# Reading the interface between a minibinder and an XdhC family protein

The starting design is a helical minibinder of 72 residues, modelled with its first two helices resting against an XdhC family protein from Nannocystis.

Target sequence: MSRRLSLSTANLAIFTAVTAVLDGVDRRSAALATVIARTGSAPQVIGARLLLHDDGQLRGTVGGGAIEAQVLAACRAVLDDRLPRRIAAHLVRDLGMCCGGSMEVFIEHLEPPRAEAHA

Starting binder sequence: DEDDEEVVPLTKLFMVLIKKGMFERLIRLAKEVKNSISEENLKRIIKKLKDKSKNNPEEKKVVKEVKKILLE

A model of the two together, with the target as the first chain:
């Protein structure tokens, strides 16, 4: 039986960056966006990720263009209030043109532990 | 080494999620990884997780649950 193979090199780099934040090697906080569902003919792959650090550094992509701008705005909101968000992002450029592709994106806050070690 | 390209970073991420008690994220990651990498590399990840958790009974319990997700 063939394996389903969709884990990208970009996701591995993001996982390394997430690990660095969570274990305190990277002292910045971040918002992590993950495509969790798609509808219609949306070109994005489920599992595609984007990571936005609190200093503006960006890793990965969720498809570019207007969709990514919507996701980045949500990421900035998550960096401000630390509350997770789930958004529907739409691929359609023209109002009423198409009811084709859309995707659901989950955005969560990541924060390093305090720098203080035990005893 | 080819197994270091995905096995090492995934093992590190699994361990940090286990240590921080982030079990919802851990389960989501395990389900994604099960469907995304070879069974050979799944077994390598599990072996490394067992080794890294062998001196911590709470972590060992969680690693057993991750193993079930990865291999079932």
């Amino acid at each position: 039986m063939s394996r389903r193979l969709s884990l990208s090199t970009a996701n591995l780099a993001i996982f390394t960056a997430v690990t660095a934040v969570l274990d305190g090697v990277d002292r910045r906080s971040a918002a992590l966006a993950t495509v969790i569902a798609r509808t219609g003919s949306a070109p994005q792959v489920i599992g595609a990720r984007l990571l936005l650090h609190d200093d503006g550094q960006l890793r990965g992509t969720v498809g570019g263009g207007a969709i990514e701008a919507q996701v980045l705005a949500a990421c900035r909101a998550v960096l401000d209030d630390r509350l997770p968000r789930r958004i529907a992002a739409h691929l359609v450029r023209d109002l009423g043109m198409c009811c084709g592709g859309s995707m659901e994106v989950f955005i969560e806050h990541l924060e390093p532990p305090r720098a203080e070690a035990h005893a | 080494d080819e197994d270091d390209e995905e096995v090492v970073p995934l093992t590190k991420l699994f361990m940090v999620l286990i240590k921080k008690g982030m079990f919802e994220r851990l389960i989501r990651l395990a389900k994604e990884v099960k469907n995304s990498i070879s069974e050979e590399n799944l077994k390598r990840i599990i072996k490394k997780l067992k080794d890294k958790s062998k001196n911590n009974p709470e972590e060992k319990k969680v690693v057993k649950e991750v193993k079930k997700i990865l291999l079932e």

The binder's first helix follows a helix of the target. Binder Glu6 meets target Leu12, binder Leu10 lies against target Leu7 and Phe15, and binder Leu13 covers target Phe15 and Thr19. Further along, binder Val16, Lys20 and Met22 gather around target Leu22.

From the second helix, binder Leu29 also reaches target Phe15, while binder Arg25 and Glu32 form salt bridges with target Glu108 and Arg49, respectively. Binder Ser36 and Ile37 sit against target Leu7.

All structures and effects on binding described here are computed predictions, not measurements. Each mutant is made from the running best, initially the starting design, and compared with it.

## The second helix and its surroundings

Ser36Lys puts a long, positive side chain at the end of the binder's second helix, where serine rests against target Leu7. Against the target, this form is predicted to perform far worse than the running best. The mutant cannot be placed on the target reliably, so its contacts are unknown. One plausible reading is that the site has too little room for lysine. Ser36 stays.

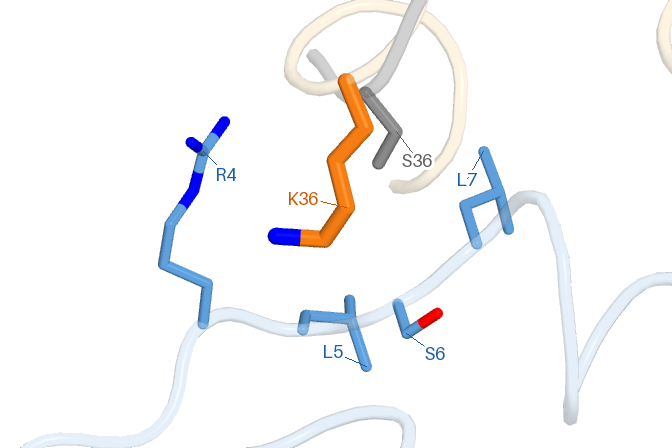
Ser36Lys is shown with the old side chain in gray, the new one in orange, and target Arg4, Leu5, Ser6 and Leu7 in blue. Only one of the repeated predictions is pictured each time, with dashes for its possible hydrogen bonds; the discussion ignores those that don't recur across predictions.

Glu39Asp shortens an acidic residue in the binder's third helix that has no consistent contact with the target. The prediction places it about level with the running best. Aspartate makes no lasting contact either, which probably explains why its shorter reach matters so little. The edit is not carried forward.

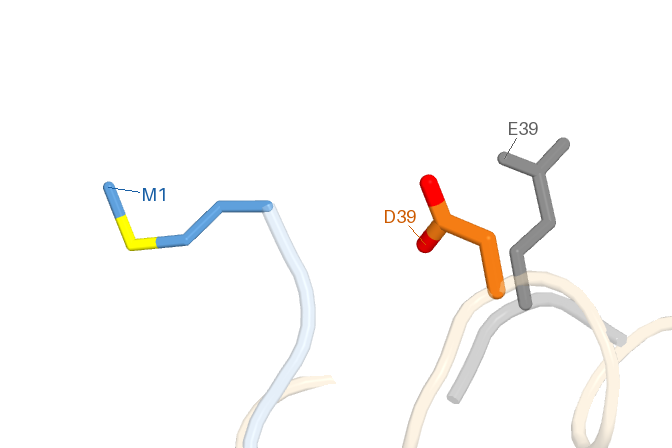
Glu39Asp is shown with target Met1.

Leu29Arg brings a charge to the second-helix position that lies against target Phe15. Under this edit, predicted affinity drops sharply. No dependable binding arrangement emerges. Leucine offers a nonpolar surface to the aromatic ring, and arginine may both spoil that fit and bring a positive charge too near target Arg49. Leu29 remains.

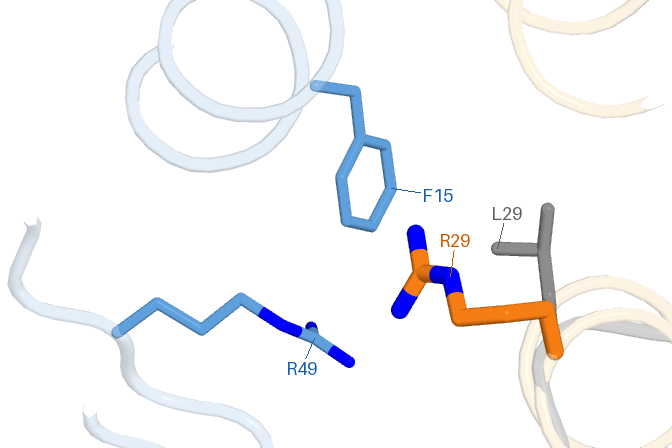
Leu29Arg is laid onto the earlier design's pose beside target Phe15 and Arg49.

Asn35Trp installs a large aromatic group where the binder's asparagine only grazes target Arg4 and Leu5. In this mutant, recognition of the target is expected to be much poorer. For all its surface area, tryptophan finds no stable partner on the target. Losing such faint contacts does not explain so large a decline. Asn35 is kept.

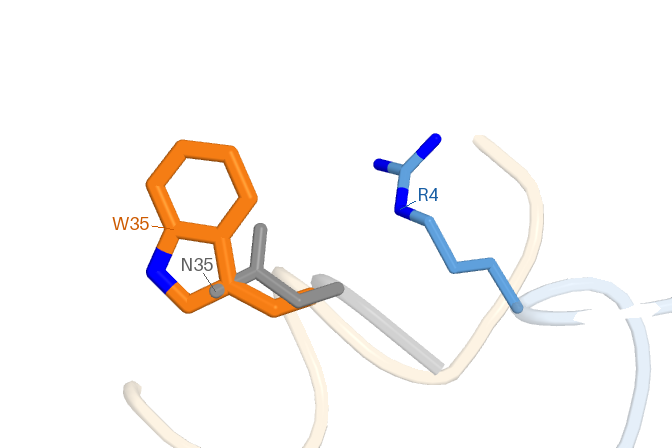
Asn35Trp is shown with target Arg4.

## The first helix along the target's helix

Leu13Asn places a polar amide in the binder's first helix, where leucine covers target Phe15 and Thr19. This form performs far worse than the running best in the prediction. Its position on the target becomes uncertain. An amide is costly to bury without hydrogen-bond partners, so the likely problem is the loss of a nonpolar surface suited to the target's phenylalanine.

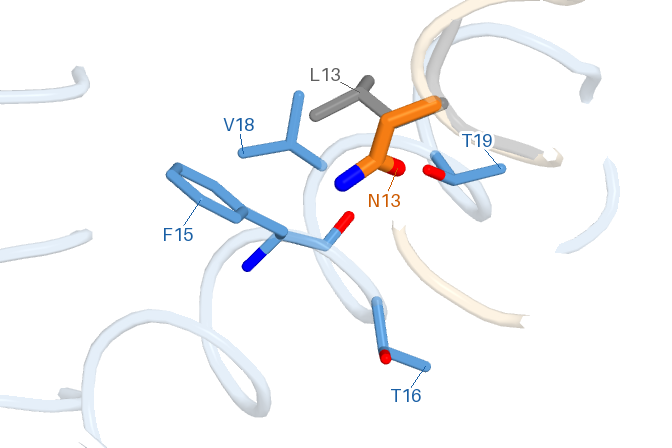
Leu13Asn is laid onto the earlier design's pose with target Phe15, Thr16, Val18 and Thr19.

Leu13Asp starts from that same leucine over target Phe15 and Thr19 and introduces a negative charge. The calculation puts it far below the running best. Again, there is no trustworthy bound arrangement. Taking a carboxylate out of water is harder still than burying an amide, and together these mutants suggest that the position needs hydrophobic bulk. Leu13 stays.

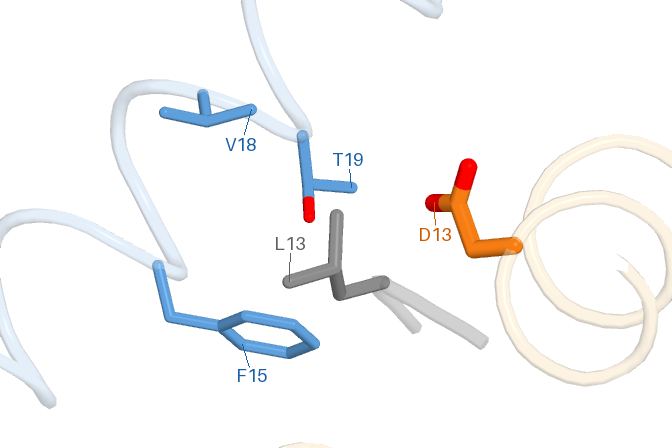
Leu13Asp is shown with target Phe15, Val18 and Thr19.

Lys20Arg keeps the positive charge at the end of the first helix, where lysine leans on target Leu22. With this edit, the binder's computed affinity moves upward. Arginine still touches target Leu22, adds packing against target Pro113, and hydrogen-bonds to the backbone of target Leu22 and Glu111. Its broad guanidinium group can donate hydrogen bonds in several directions, which probably lets it link the target's helix and a nearby loop. Lys20Arg becomes the running best.

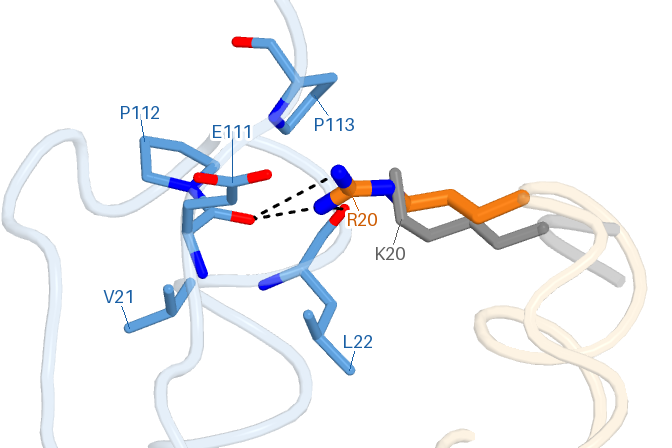
Lys20Arg is shown with target Val21, Leu22, Glu111, Pro112 and Pro113.

Val8Thr swaps a methyl group for a hydroxyl at a first-helix position with no regular partner on the target. Modelled recognition is poorer in this mutant. Threonine also makes no persistent contact, so the interface offers no direct explanation. An effect on the binder's own helix is possible, and Val8 is retained.

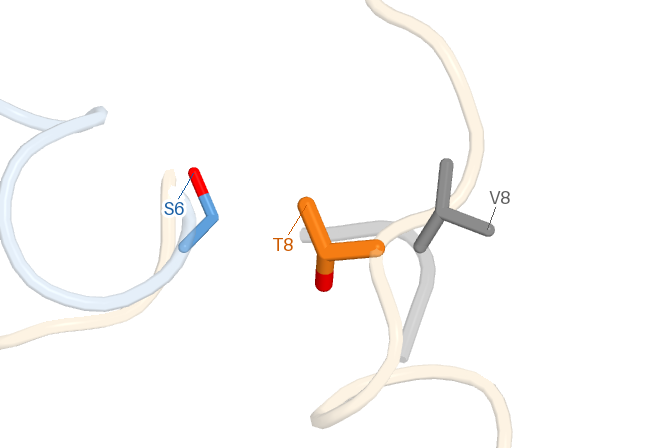
Val8Thr is shown with target Ser6.

## Charged positions facing the target's strands and loop

Glu32Leu replaces the second-helix glutamate that forms a salt bridge with Arg49, on a target strand. This form is predicted to fare far worse than the running best. Leucine only brushes target Thr34 and Arg49. It cannot pair with the arginine's charge, and it apparently gains too little packing to compensate. Glu32 stays.

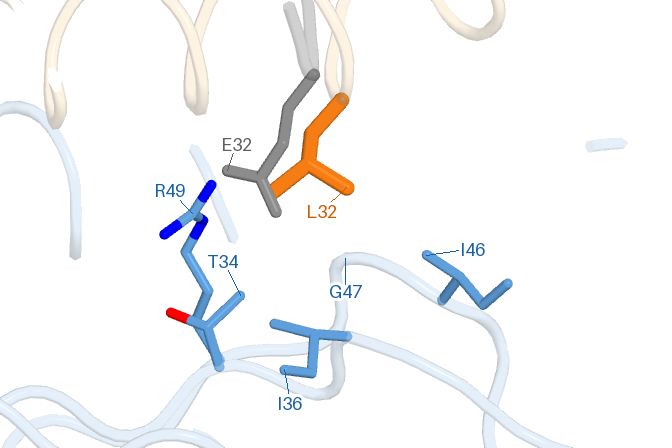
Glu32Leu is shown with target Thr34, Ile36, Ile46, Gly47 and Arg49.

Arg20Glu reverses the charge of the binder residue that bonds to the backbone of target Leu22 and Glu111 and touches target Pro113. The prediction ranks it far below the running best. The mutant has no reliable placement on the target. Glutamate cannot donate hydrogen bonds to backbone carbonyls, so the results for lysine, arginine and glutamate together suggest a site that prefers a positive donor. Arg20 remains.

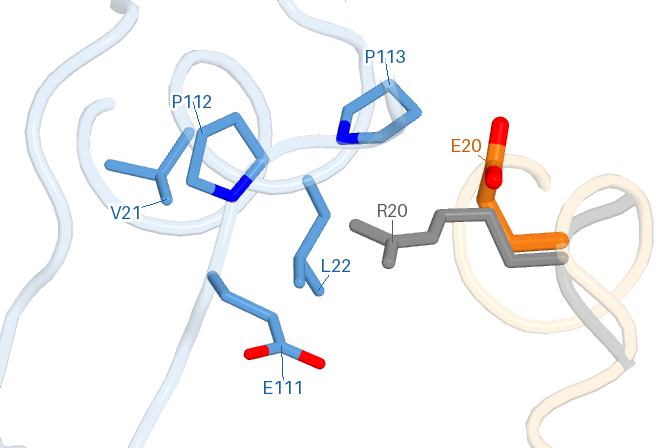
Arg20Glu is laid onto the earlier design's pose with target Val21, Leu22, Glu111, Pro112 and Pro113.

Arg25Phe puts an aromatic ring in the second helix, where arginine makes a salt bridge with target Glu108 and a hydrogen bond to the backbone of target His109. Under this edit, predicted affinity rises. The polar bonds from this position are gone, and phenylalanine instead lies against target Leu32, Glu108 and Leu110. Those leucines give the target's strands a hydrophobic patch, and covering it is probably worth more than a charge pair that competes with water. The running best now carries Lys20Arg/Arg25Phe.

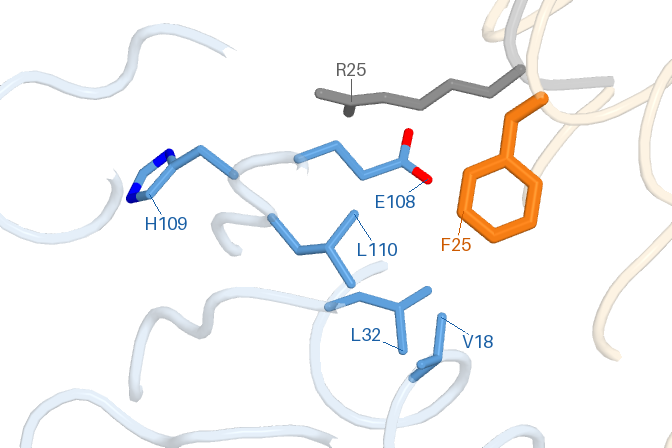
Arg25Phe is shown with target Val18, Leu32, Glu108, His109 and Leu110.

## Beside the target's N-terminal loop and Thr19

Asn35Glu adds a negative charge where the binder's asparagine skims target Arg4 and Leu5. Recognition of the target is expected to stay about the same. Glutamate makes only glancing contact with target Leu5, and no salt bridge to target Arg4 appears. Set beside the tryptophan mutant, this suggests a position that accepts modest polar side chains more readily than a bulky ring. Asn35 stays.

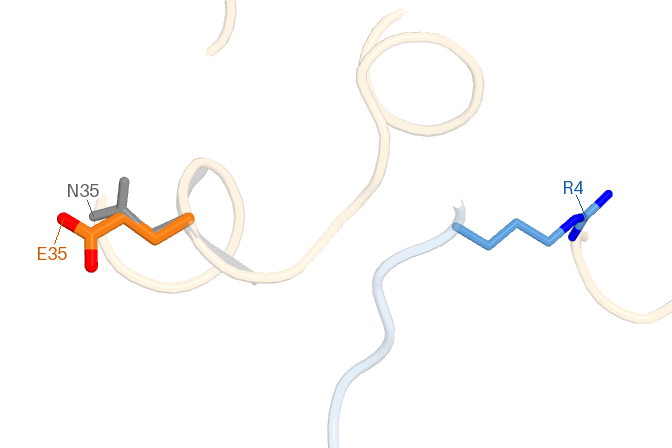
Asn35Glu is shown with target Arg4.

Lys12Arg changes a first-helix lysine that just reaches target Thr19. In the prediction, this form performs on a par with the running best. Arginine's contact is equally faint, although elsewhere binder Phe25 picks up target Val18. The exchange that helps at binder position 20 seems to find no comparable hydrogen-bond partners here, and it is not adopted.

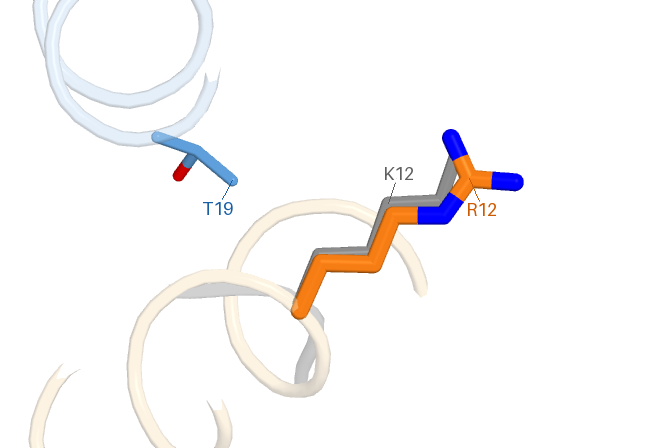
Lys12Arg is shown with target Thr19.

Lys12Asn shortens and neutralizes the same lysine at the fringe of target Thr19. The calculation places it roughly level with the running best. Asparagine also just grazes the threonine, suggesting that neither length nor positive charge matters much here. Lys12 remains.

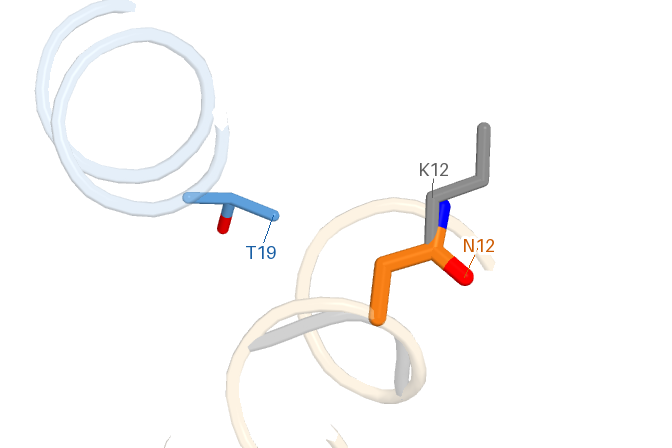
Lys12Asn is shown with target Thr19.

Ser36Thr adds a methyl group to a serine that, in the running best, touches target Leu7 and hydrogen-bonds to the backbone of target Leu5. Predicted affinity hardly moves. Threonine keeps the Leu7 contact, and its backbone bonds to that of target Ser6. Binder Glu6 also gains contact with target Ser6, as does binder Phe25 with target Val18. A small hydroxyl side chain appears to fit where lysine does not, but with no clear gain, Ser36 stays.

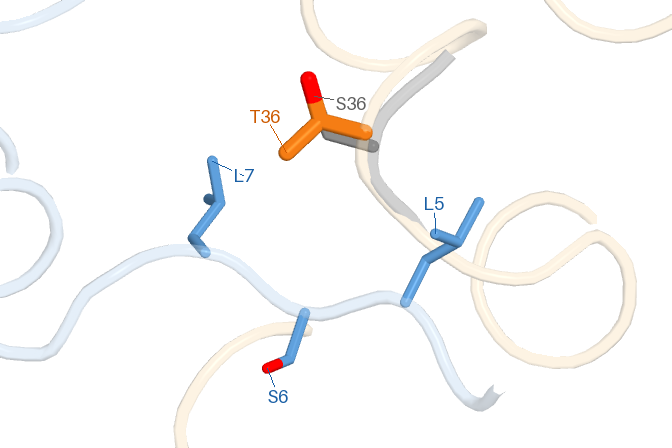
Ser36Thr is shown with target Leu5, Ser6 and Leu7.

## Around target Phe15, Leu12 and Arg49

Leu29Asn substitutes a neutral amide for the binder leucine resting on target Phe15. Predicted recognition is poorer in this mutant. Asparagine still touches the ring and adds a hydrogen bond to target Arg49, but contacts along the first helix shift. Binder Leu10 trades target Phe15 for Leu12, and binder Lys12 settles against target Thr19 and Asp23. Meanwhile, binder Glu6 loses target Leu12 and binder Val16 loses target Thr19. Taken with the arginine mutant, this suggests that nonpolar Leu29 helps seat the whole interface, and it is kept.

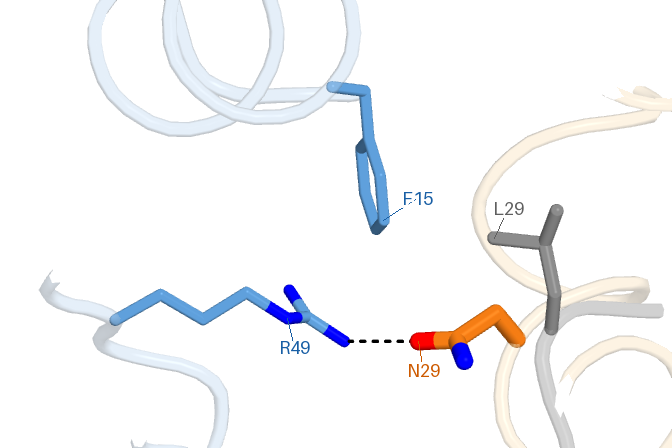
Leu29Asn is shown with target Phe15 and Arg49.

Glu5Asp trims an acidic residue in the binder's opening loop that lightly touches target Leu12. This form is modelled as performing much like the running best. Aspartate keeps both the charge and the marginal contact, so the target probably sees little difference. Glu5 stays.

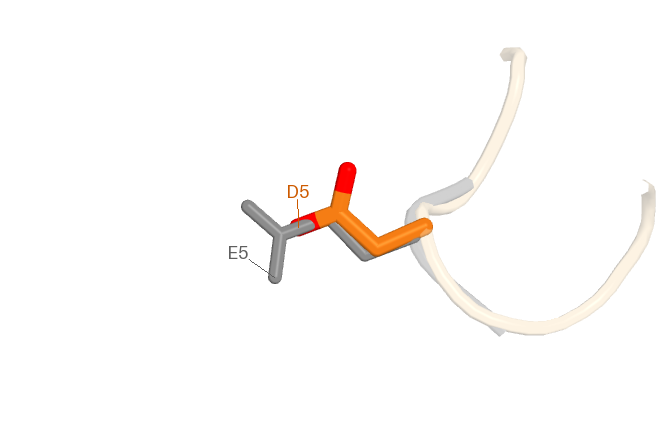
Glu5Asp is shown with no target residue near enough to be drawn.

Glu32Gln keeps the shape but removes the charge of the binder's salt-bridge partner for target Arg49. The prediction places it below the running best. Glutamine hydrogen-bonds to that arginine, while binder Leu17 gains contact with target Leu22 and binder Val33 with target Leu7 and Phe15. These additions apparently cannot replace the charge pair. The order at this position fits that reading, with a salt bridge ahead of a neutral hydrogen bond and leucine's faint contact last. Glu32 remains.

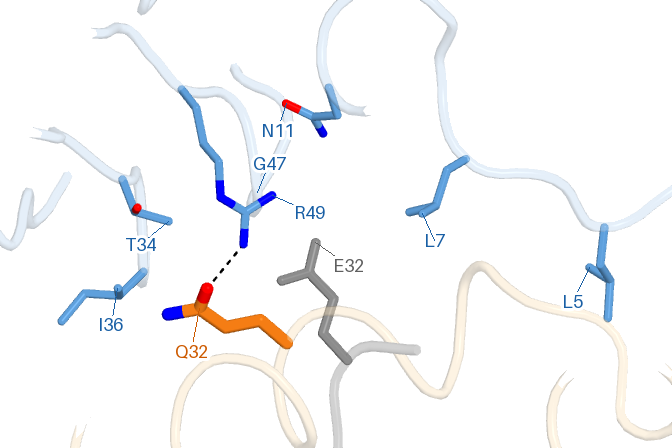
Glu32Gln is shown with target Leu5, Leu7, Asn11, Thr34, Ile36, Gly47 and Arg49.

## The whole interface

The best design overall is Lys20Arg/Arg25Phe, predicted to bind far better than the starting design, with a confidently modelled interface. In it, binder Arg28 lies against target Phe106 and forms a salt bridge with target Glu108, so that glutamate still has a positive partner.

Final binder sequence: DEDDEEVVPLTKLFMVLIKRGMFEFLIRLAKEVKNSISEENLKRIIKKLKDKSKNNPEEKKVVKEVKKILLE

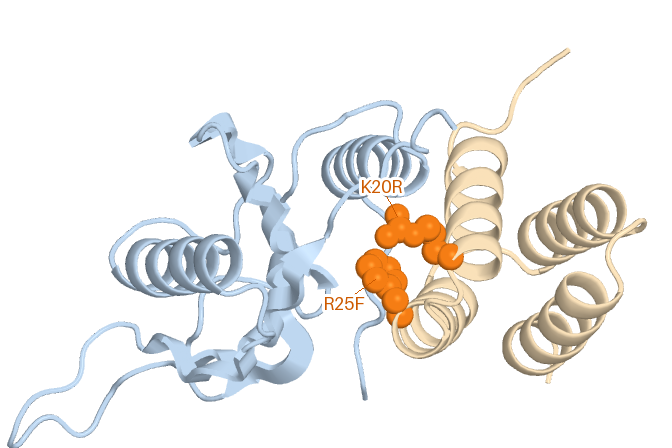
The final complex is shown with the target in pale blue, the binder in pale orange, and the side chains from Lys20Arg/Arg25Phe as orange spheres.

The predictions favor a hydrophobic center around target Phe15, supplied by binder Leu10, Leu13 and Leu29, with binder Val16 and Met22 continuing the packing at target Leu22. Of these, only positions 13 and 29 are tested by edits. Around that center, the favored binder has arginine at 20 to bond with the target's backbone, phenylalanine at 25 to cover target Leu32 and Leu110, glutamate at 32 to pair with target Arg49, and a small serine or threonine at 36 beside target Leu7.

Binder positions 5, 12 and 39 tolerate the polar exchanges tried without benefiting from them. The predictions argue against polar or charged side chains at 13 and 29, a negative charge at 20, loss of the charge at 32, and lysine at 36. They also disfavor tryptophan at 35 and threonine at 8, so a position with little target contact is not necessarily free to change.